# Redesigning a minibinder for a Cereibacter Hint domain protein

The target is a Hedgehog/Intein (Hint) domain-containing protein from Cereibacter.

Target sequence: MSEISPTGLGLRHSLSLTAGTPVLTLAGIRPAEGIRPGDRLVARSGAVAVLAAEMTTLPQTEMVAIGASTLAHGQPDETLLVPADQPLLLRGARAELLYGQSPVVLPARRLVDGQLTRLLPMEDVDLVTLTFAAPAAIYASELHPVTRPEPLALAV

Starting binder: RRRLLFDIAEDLLDAYKQEGIDTEDLAETISDLNSQEFDSEEEAREAMRKAAAKLSPSNRKALEALEEFIFQ

Co-folded model of the target and the binder:
């Protein structure tokens, strides 16, 4: 049985996180740059296997800075930096109120509100891109990053 | 916040089941913890750590990961 091409319509599915972003895996929390091919992550569809993990440094890019959660964590405010075009899953009462449905997937830039969520141009950003055989929504910090389709570069 | 915890726990249990790991004790432990009220983050974390100590190694690792994820 061939499983190579039909998954994702002949596409791979990827998402990008800043280095240092904690990701929930079956082996525990790992920073994004510590994830290796073959690692299994917790996702909405169960466990998903990482096919590839590549780190790149972007000399200039727009990032969305998402302010720290409430003081319930008892830690100094933590700012999570996300590429502005990275899709994120929203759900619950806020998604229903603002978008009339739950869940909804939006690029991070759509969450900019000028308060705790801001758009920032940044330099020398280390991004980890994770690739999967199928669409996935994972747990990274307080966010639910969602893959986007990536065309296969090679006809293998 | 509590809603996020429930979503993560459910997905984590499903992921472990998919990998063939027995999750019954973990699921019961999470349910028991969610039925409790805690006066502080420290109390909640202590309760989670005590509960984790009674679990199998794989279930304990999962509950410890949830604690770290919730209270980062």
């Amino acid at each position: 049985m061939s499983e190579i091409s039909p998954t994702g319509l002949g596409l791979r599915h990827s998402l990008s996180l800043t280095a240092g972003t904690p990701v929930l895996t079956l082996a525990g929390i790992r920073p994004a740059e510590g994830i290796r091919p073959g690692d299994r992550l917790v996702a909405r569809s169960g466990a998903v296997a990482v096919l590839a993990a590549e780190m790149t440094t972007l000399p200039q890019t727009e990032m969305v800075a998402i302010g720290a959660s409430t003081l319930a964590h008892g830690q100094p405010d933590e700012t999570l930096l996300v590429p502005a075009d990275q899709p994120l899953l929203l759900r619950g009462a806020r998604a229903e109120l603002l978008y009339g449905q739950s869940p909804v997937v939006l690029p991070a830039r759509r969450l900019v509100d000028g308060q705790l969520t801001r758009l920032l141009p940044m330099e020398d950003v280390d991004l980890v891109t994770l690739t999967f055989a199928a669409p996935a929504a994972i747990y990274a910090s307080e966010l639910h990053p969602v893959t986007r389709p990536e065309p296969l570069a090679l006809a293998v | 916040r509590r809603r996020l915890l429930f979503d993560i726990a459910e997905d984590l249990l499903d992921a472990y089941k998919q990998e063939g790991i027995d999750t019954e004790d973990l699921a019961e432990t999470i349910s028991d913890l969610n039925s409790q009220e805690f006066d502080s983050e420290e109390e909640a974390r202590e309760a989670m750590r005590k509960a984790a100590a009674k679990l199998s190694p794989s279930n304990r690792k999962a509950l410890e990961a949830l604690e770290e994820f919730i209270f980062q």

Every structure here is a computer prediction, and every outcome is a score calculated at the modelled interface, not a measurement.

## Helix 4 and the binder's N-terminus

What happens on changing the binder's isoleucine 8 to valine and phenylalanine 69 to tryptophan? Ile8, in helix 1, touches the target's Tyr139, while Phe69, in helix 4, lies against its Leu24, Ile29, Tyr139, Ala140 and Ser141. The variant is far superior by the score and becomes the template, the design that further mutations build on. Val8 still meets Tyr139, and Trp69 extends to the target's Pro22 and Val23. The larger ring probably covers this mostly nonpolar patch better, though either mutation could contribute.

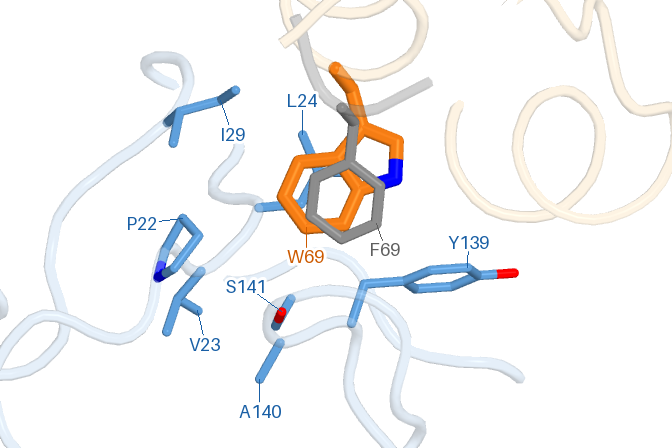
Phenylalanine 69 to tryptophan, with the old side chain gray, the new one orange and target residues, including Pro22, Val23 and Tyr139, blue. Throughout, dashed lines are the polar contacts of just the one model drawn; the description keeps to bonds found in a majority of the models.

How about arginine 2 to glutamate, leucine 5 to phenylalanine and phenylalanine 6 to glycine, all in an N-terminal loop with no steady hold on the target? This variant scores as superior and is the new template. The replacements make no lasting contacts either, but the binder's Asp7 and Asp11 gain salt bridges to the target's Arg44, suggesting an indirect effect.

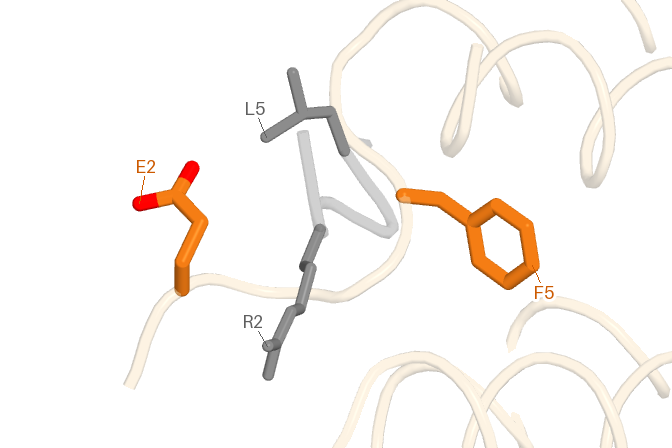
Arginine 2 to glutamate and leucine 5 to phenylalanine, with the old binder overlaid on the new pose and no target residue nearby.

## Around the binder's position 69

What follows from glutamate 19 to valine with tryptophan 69 to leucine? Glu19 touches the target's Leu26 and forms a salt bridge with Arg40, and Trp69 covers the nonpolar patch. The result is inferior by the score. Val19 cannot pair with a charge, and Leu69 reaches only Ile29 and Ser141, so both losses may matter.

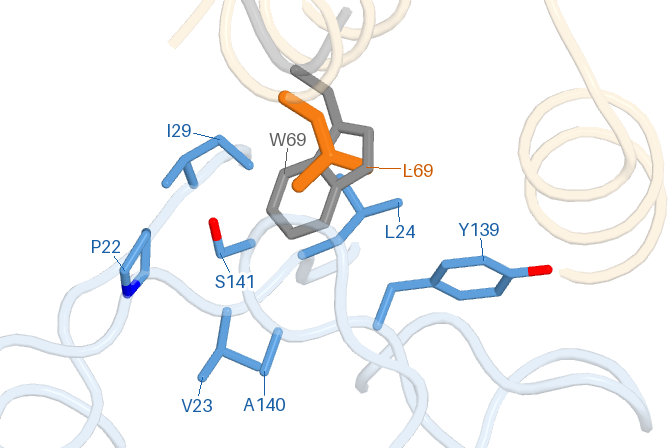
Tryptophan 69 to leucine beside the target's Leu24, Ile29 and Ser141.

What about valine 8 to isoleucine, alanine 62 to glycine and tryptophan 69 to phenylalanine? Val8 rests on the target's Tyr139, Ala62 has no steady partner, and Trp69 spans the patch. The score rates this far inferior. Ile8 adds contact with the target's Leu24, but Phe69 falls short of Pro22 and the Arg44 salt bridges disappear. Glycine may also loosen helix 4.

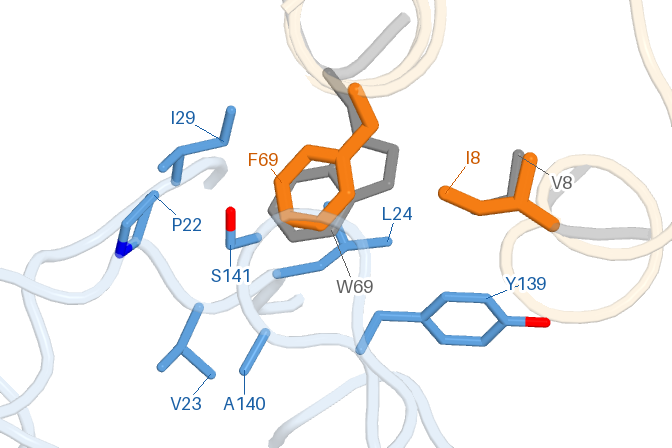
Tryptophan 69 to phenylalanine and valine 8 to isoleucine near the target's Pro22, Leu24 and Tyr139.

How does glutamine 18 to valine fare with tryptophan 69 to tyrosine? Gln18 hydrogen-bonds to the backbone of the target's Ala47, while Trp69 sits on the patch. The pair comes out inferior. Tyr69 finds a hydrogen bond to the target's Ser141 backbone but gives up Pro22, Val23 and Ala140, and Val18 loses touch. The new bond apparently cannot repay those losses.

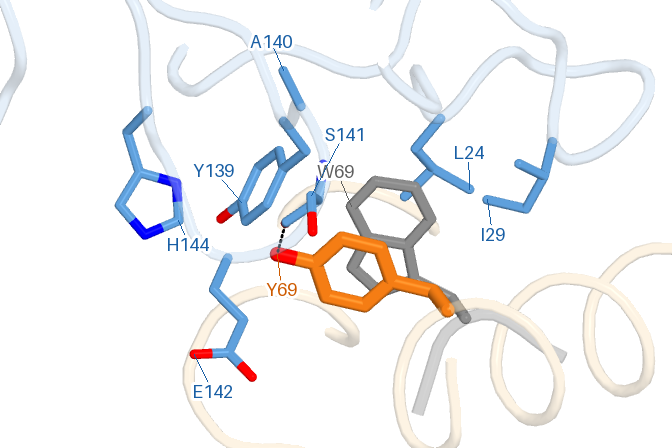
Tryptophan 69 to tyrosine beside the target's Leu24, Tyr139 and Ser141.

And aspartate 7 to tryptophan, glutamine 18 to isoleucine and tryptophan 69 to valine? Asp7 pairs with the target's Arg44 and Arg91, Gln18 bonds to Ala47, and Trp69 covers the patch. By the score, this is far inferior. Trp7 leans on both arginines and His144 without offering a countercharge, Ile18 only grazes the target, and Val69 keeps just Leu24. All three sites plausibly suffer.

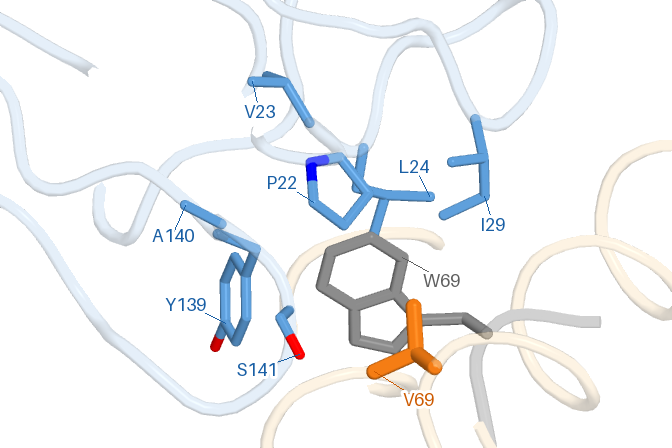
Tryptophan 69 to valine among the target's Pro22, Leu24 and Ile29.

## Helix 1 and its neighbors on helix 4

Where do alanine 15 to tyrosine, lysine 61 to aspartate and glutamate 68 to glycine lead? Ala15 nestles against the target's Leu26, Gly46 and Ala47, Lys61 touches Ala27, and Glu68 touches Ile29. The variant scores as far inferior, and the prediction cannot place it reliably. Tyrosine may be too bulky for alanine's space, but there are no dependable contacts to check.

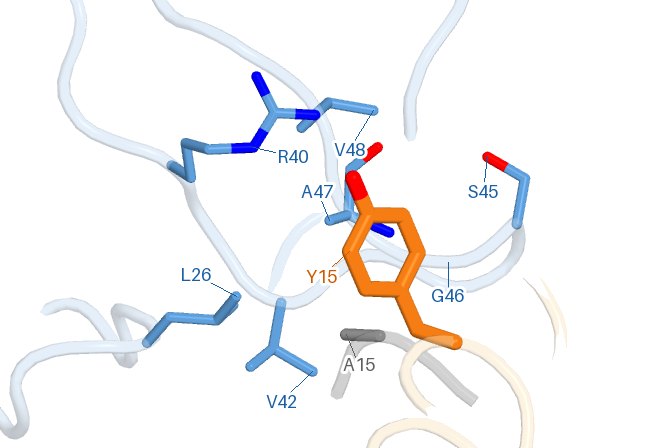
Alanine 15 to tyrosine, overlaid on the template's pose near the target's Leu26, Gly46 and Ala47.

What of aspartate 11 to proline, alanine 15 to leucine and glutamate 19 to methionine? Asp11 pairs with the target's Arg44 and hydrogen-bonds to Tyr139, Ala15 sits by Gly46, and Glu19 pairs with Arg40. The outcome is far inferior, again with an uncertain placement. Proline tends to break helices, leucine could crowd the target, and the acidic partners are gone.

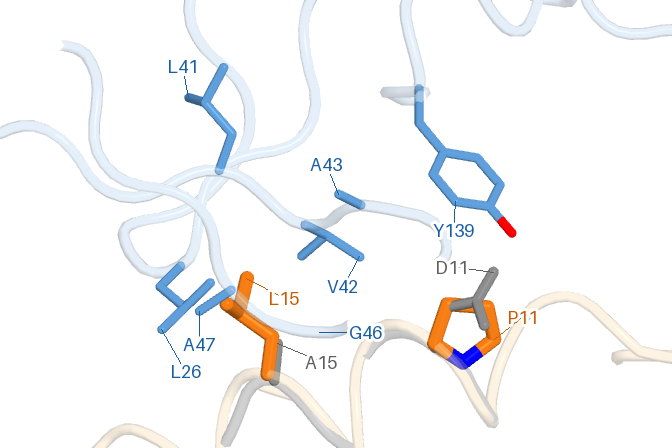
Alanine 15 to leucine and aspartate 11 to proline, overlaid on the template's pose near the target's Val42, Gly46 and Tyr139.

What comes of aspartate 7 to asparagine, glutamate 19 to lysine and tryptophan 69 to phenylalanine? The two acids pair with the target's arginines, and Trp69 holds the patch. This combination is far inferior by the score. Asn7 merely touches Arg91, Lys19 puts a positive charge near Arg40, and Phe69 covers less surface. Repulsion probably compounds the lost salt bridges.

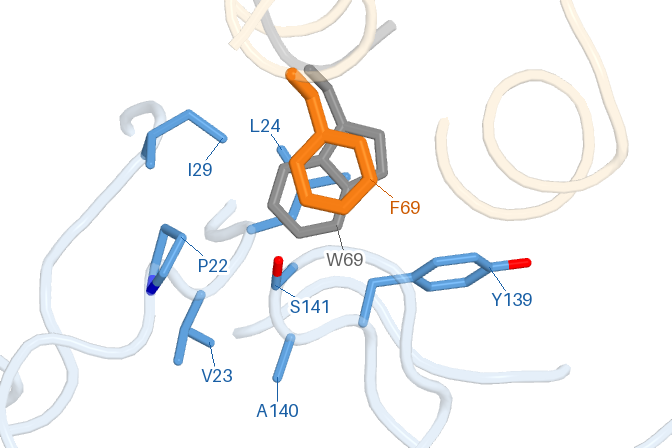
Tryptophan 69 to phenylalanine near the target's Leu24, Ile29 and Tyr139.

What if the only mutations are valine 8 to isoleucine and tryptophan 69 to phenylalanine? Val8 touches the target's Tyr139, and Trp69 stretches across to Pro22. The score is far inferior, so this pair needs no glycine at binder position 62 to do harm. Ile8 adds Leu24 and a backbone hydrogen bond to Tyr139, yet Phe69 misses Pro22 and the binder's Asp11 loses its salt bridge. Extra contacts evidently guarantee nothing.

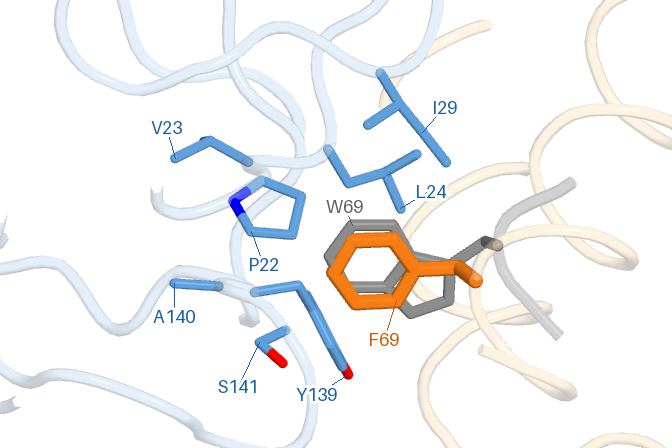
Tryptophan 69 to phenylalanine beside the target's Pro22, Val23 and Leu24.

How do leucine 12 to serine, tyrosine 16 to phenylalanine and tryptophan 69 to phenylalanine compare? Leu12 meets the target's Val42, Tyr16 hydrogen-bonds to the Leu26 backbone, and Trp69 lies on the patch. Together they prove inferior. Ser12 makes only glancing contact, Phe16 lacks the hydroxyl for that bond, and Phe69 covers less, so the cost may be shared.

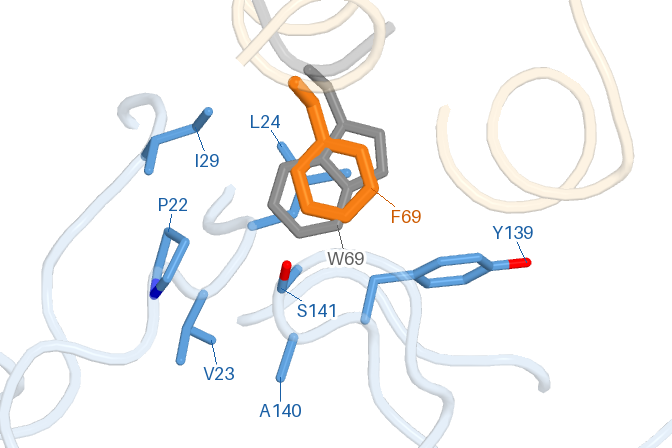
Tryptophan 69 to phenylalanine near the target's Ile29, Tyr139 and Ser141.

What do aspartate 7 to lysine and glutamate 68 to proline bring? Asp7 bridges the target's Arg44 and Arg91, and Glu68 rests on Ile29. The variant is inferior by the score. Lys7 touches Arg91 without a salt bridge, and Pro68 has no steady contact. The binder's Trp69 also slips off Pro22 and Val23, perhaps because proline distorts helix 4.

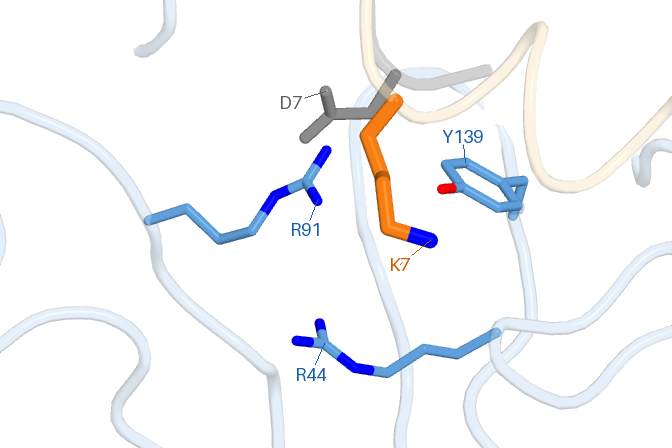
Aspartate 7 to lysine beside the target's Arg44, Arg91 and Tyr139.

## The interface and its surroundings

What happens with alanine 9 to glycine in helix 1 and lysine 54 to glutamate in helix 3, where neither original residue steadily touches the target? The score finds this superior, and it becomes the template. Neither replacement gains a partner, so the contacts leave the improvement unexplained.

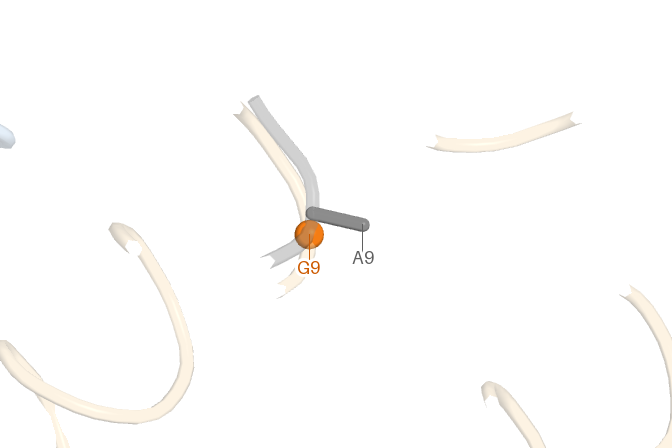
Alanine 9 to glycine, with no target residue close enough to show.

How about alanine 15 to valine, glutamate 68 to alanine and glutamine 72 to asparagine? Ala15 fits against the target's Leu26, Gly46 and Ala47, Glu68 touches Ile29, and Gln72 brushes Pro22 and Ser141. This one is far inferior. Val15 adds the target's Val42, but the binder's Leu12 loses that contact and Tyr16 loses its hydrogen bond, as though the extra bulk displaces helix 1. Ala68 and Asn72 make little or no contact.

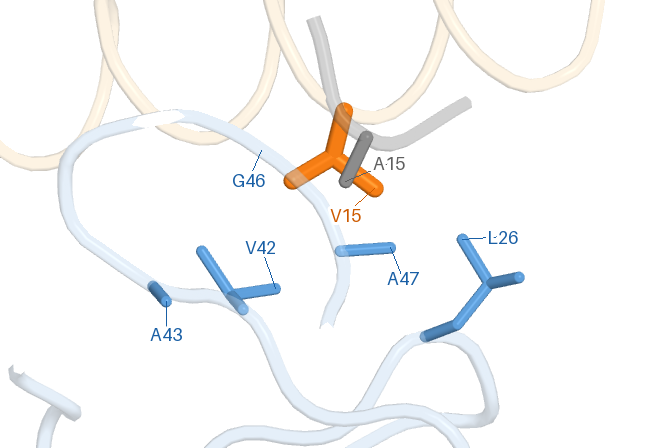
Alanine 15 to valine among the target's Leu26, Val42, Gly46 and Ala47.

And tyrosine 16 to methionine with tryptophan 69 to phenylalanine? Tyr16 both rests on and hydrogen-bonds to the target's Leu26, while Trp69 covers the patch. The score marks the pair as inferior. Met16 only skims Leu26, and Phe69 lets go of Pro22, Val23 and Ala140. Either loss could be responsible.

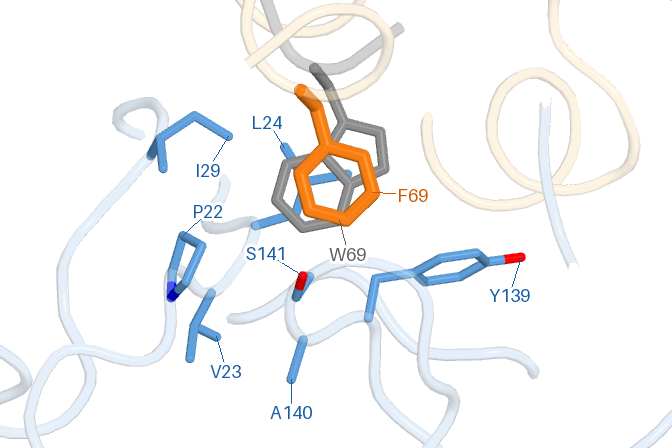
Tryptophan 69 to phenylalanine near the target's Pro22, Val23 and Ala140.

What about valine 8 to serine and glutamine 18 to leucine? Val8 lies against the target's Tyr139, and Gln18 bonds to the Ala47 backbone. The result is far inferior by the score. Ser8 keeps Tyr139 and adds a backbone hydrogen bond, but offers less nonpolar surface. Leu18 touches Gly46 and cannot replace glutamine's hydrogen bond, another likely cost.

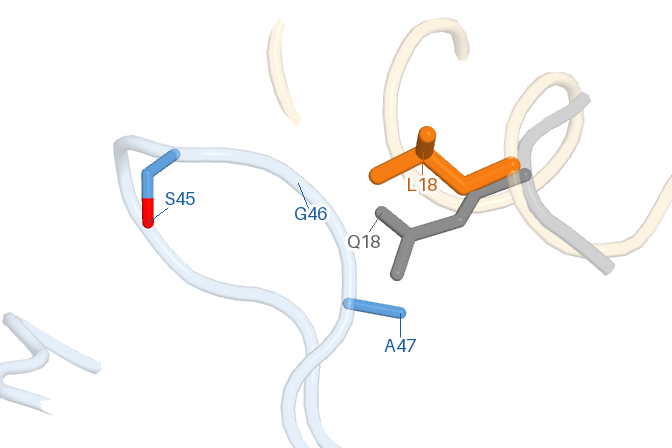
Glutamine 18 to leucine beside the target's Ser45, Gly46 and Ala47.

What follows from the binder's threonine 23 to valine in a loop and aspartate 32 to glutamate in helix 2, neither in steady contact with the target? The score is essentially unchanged, and the template stays. Both new side chains also remain clear of the target, which fits that result.

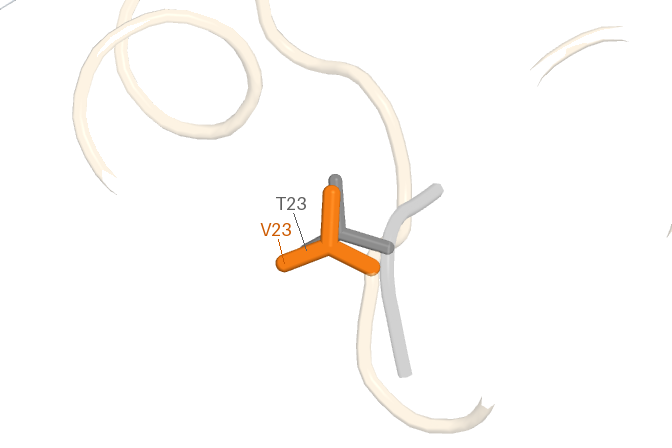
Threonine 23 to valine, with no target residue in range.

## The whole interface

The best design is far superior to the start by the score, and its interface is predicted confidently. It carries Glu2, Phe5, Gly6, Val8, Gly9, Glu54 and Trp69.

Final binder: RERLFGDVGEDLLDAYKQEGIDTEDLAETISDLNSQEFDSEEEAREAMRKAAAELSPSNRKALEALEEWIFQ

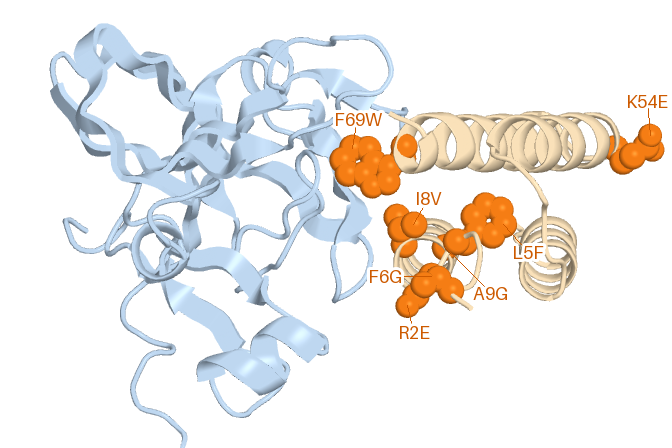
The final complex, with the target pale blue, the binder pale orange and the changed side chains as orange spheres.

The predictions favor a large aromatic at binder position 69, with tryptophan covering the target's patch from Pro22 to Ser141 and neighboring Glu68 resting on Ile29. Along helix 1, they favor acids at 7, 11 and 19, facing the target's Arg91, Arg44 and Arg40. Binder Val8 and Leu12 supply nonpolar contact, Ala15 suits a seemingly tight space, and Tyr16 and Gln18 hydrogen-bond to the target's backbone.

They disfavor smaller residues at binder position 69, anything bulkier than alanine at 15, nonpolar replacements at 16 or 18, lysines facing the target's arginines, and prolines in the contacting helices. Because every variant combines mutations, these preferences are inferred from patterns and remain untested one at a time.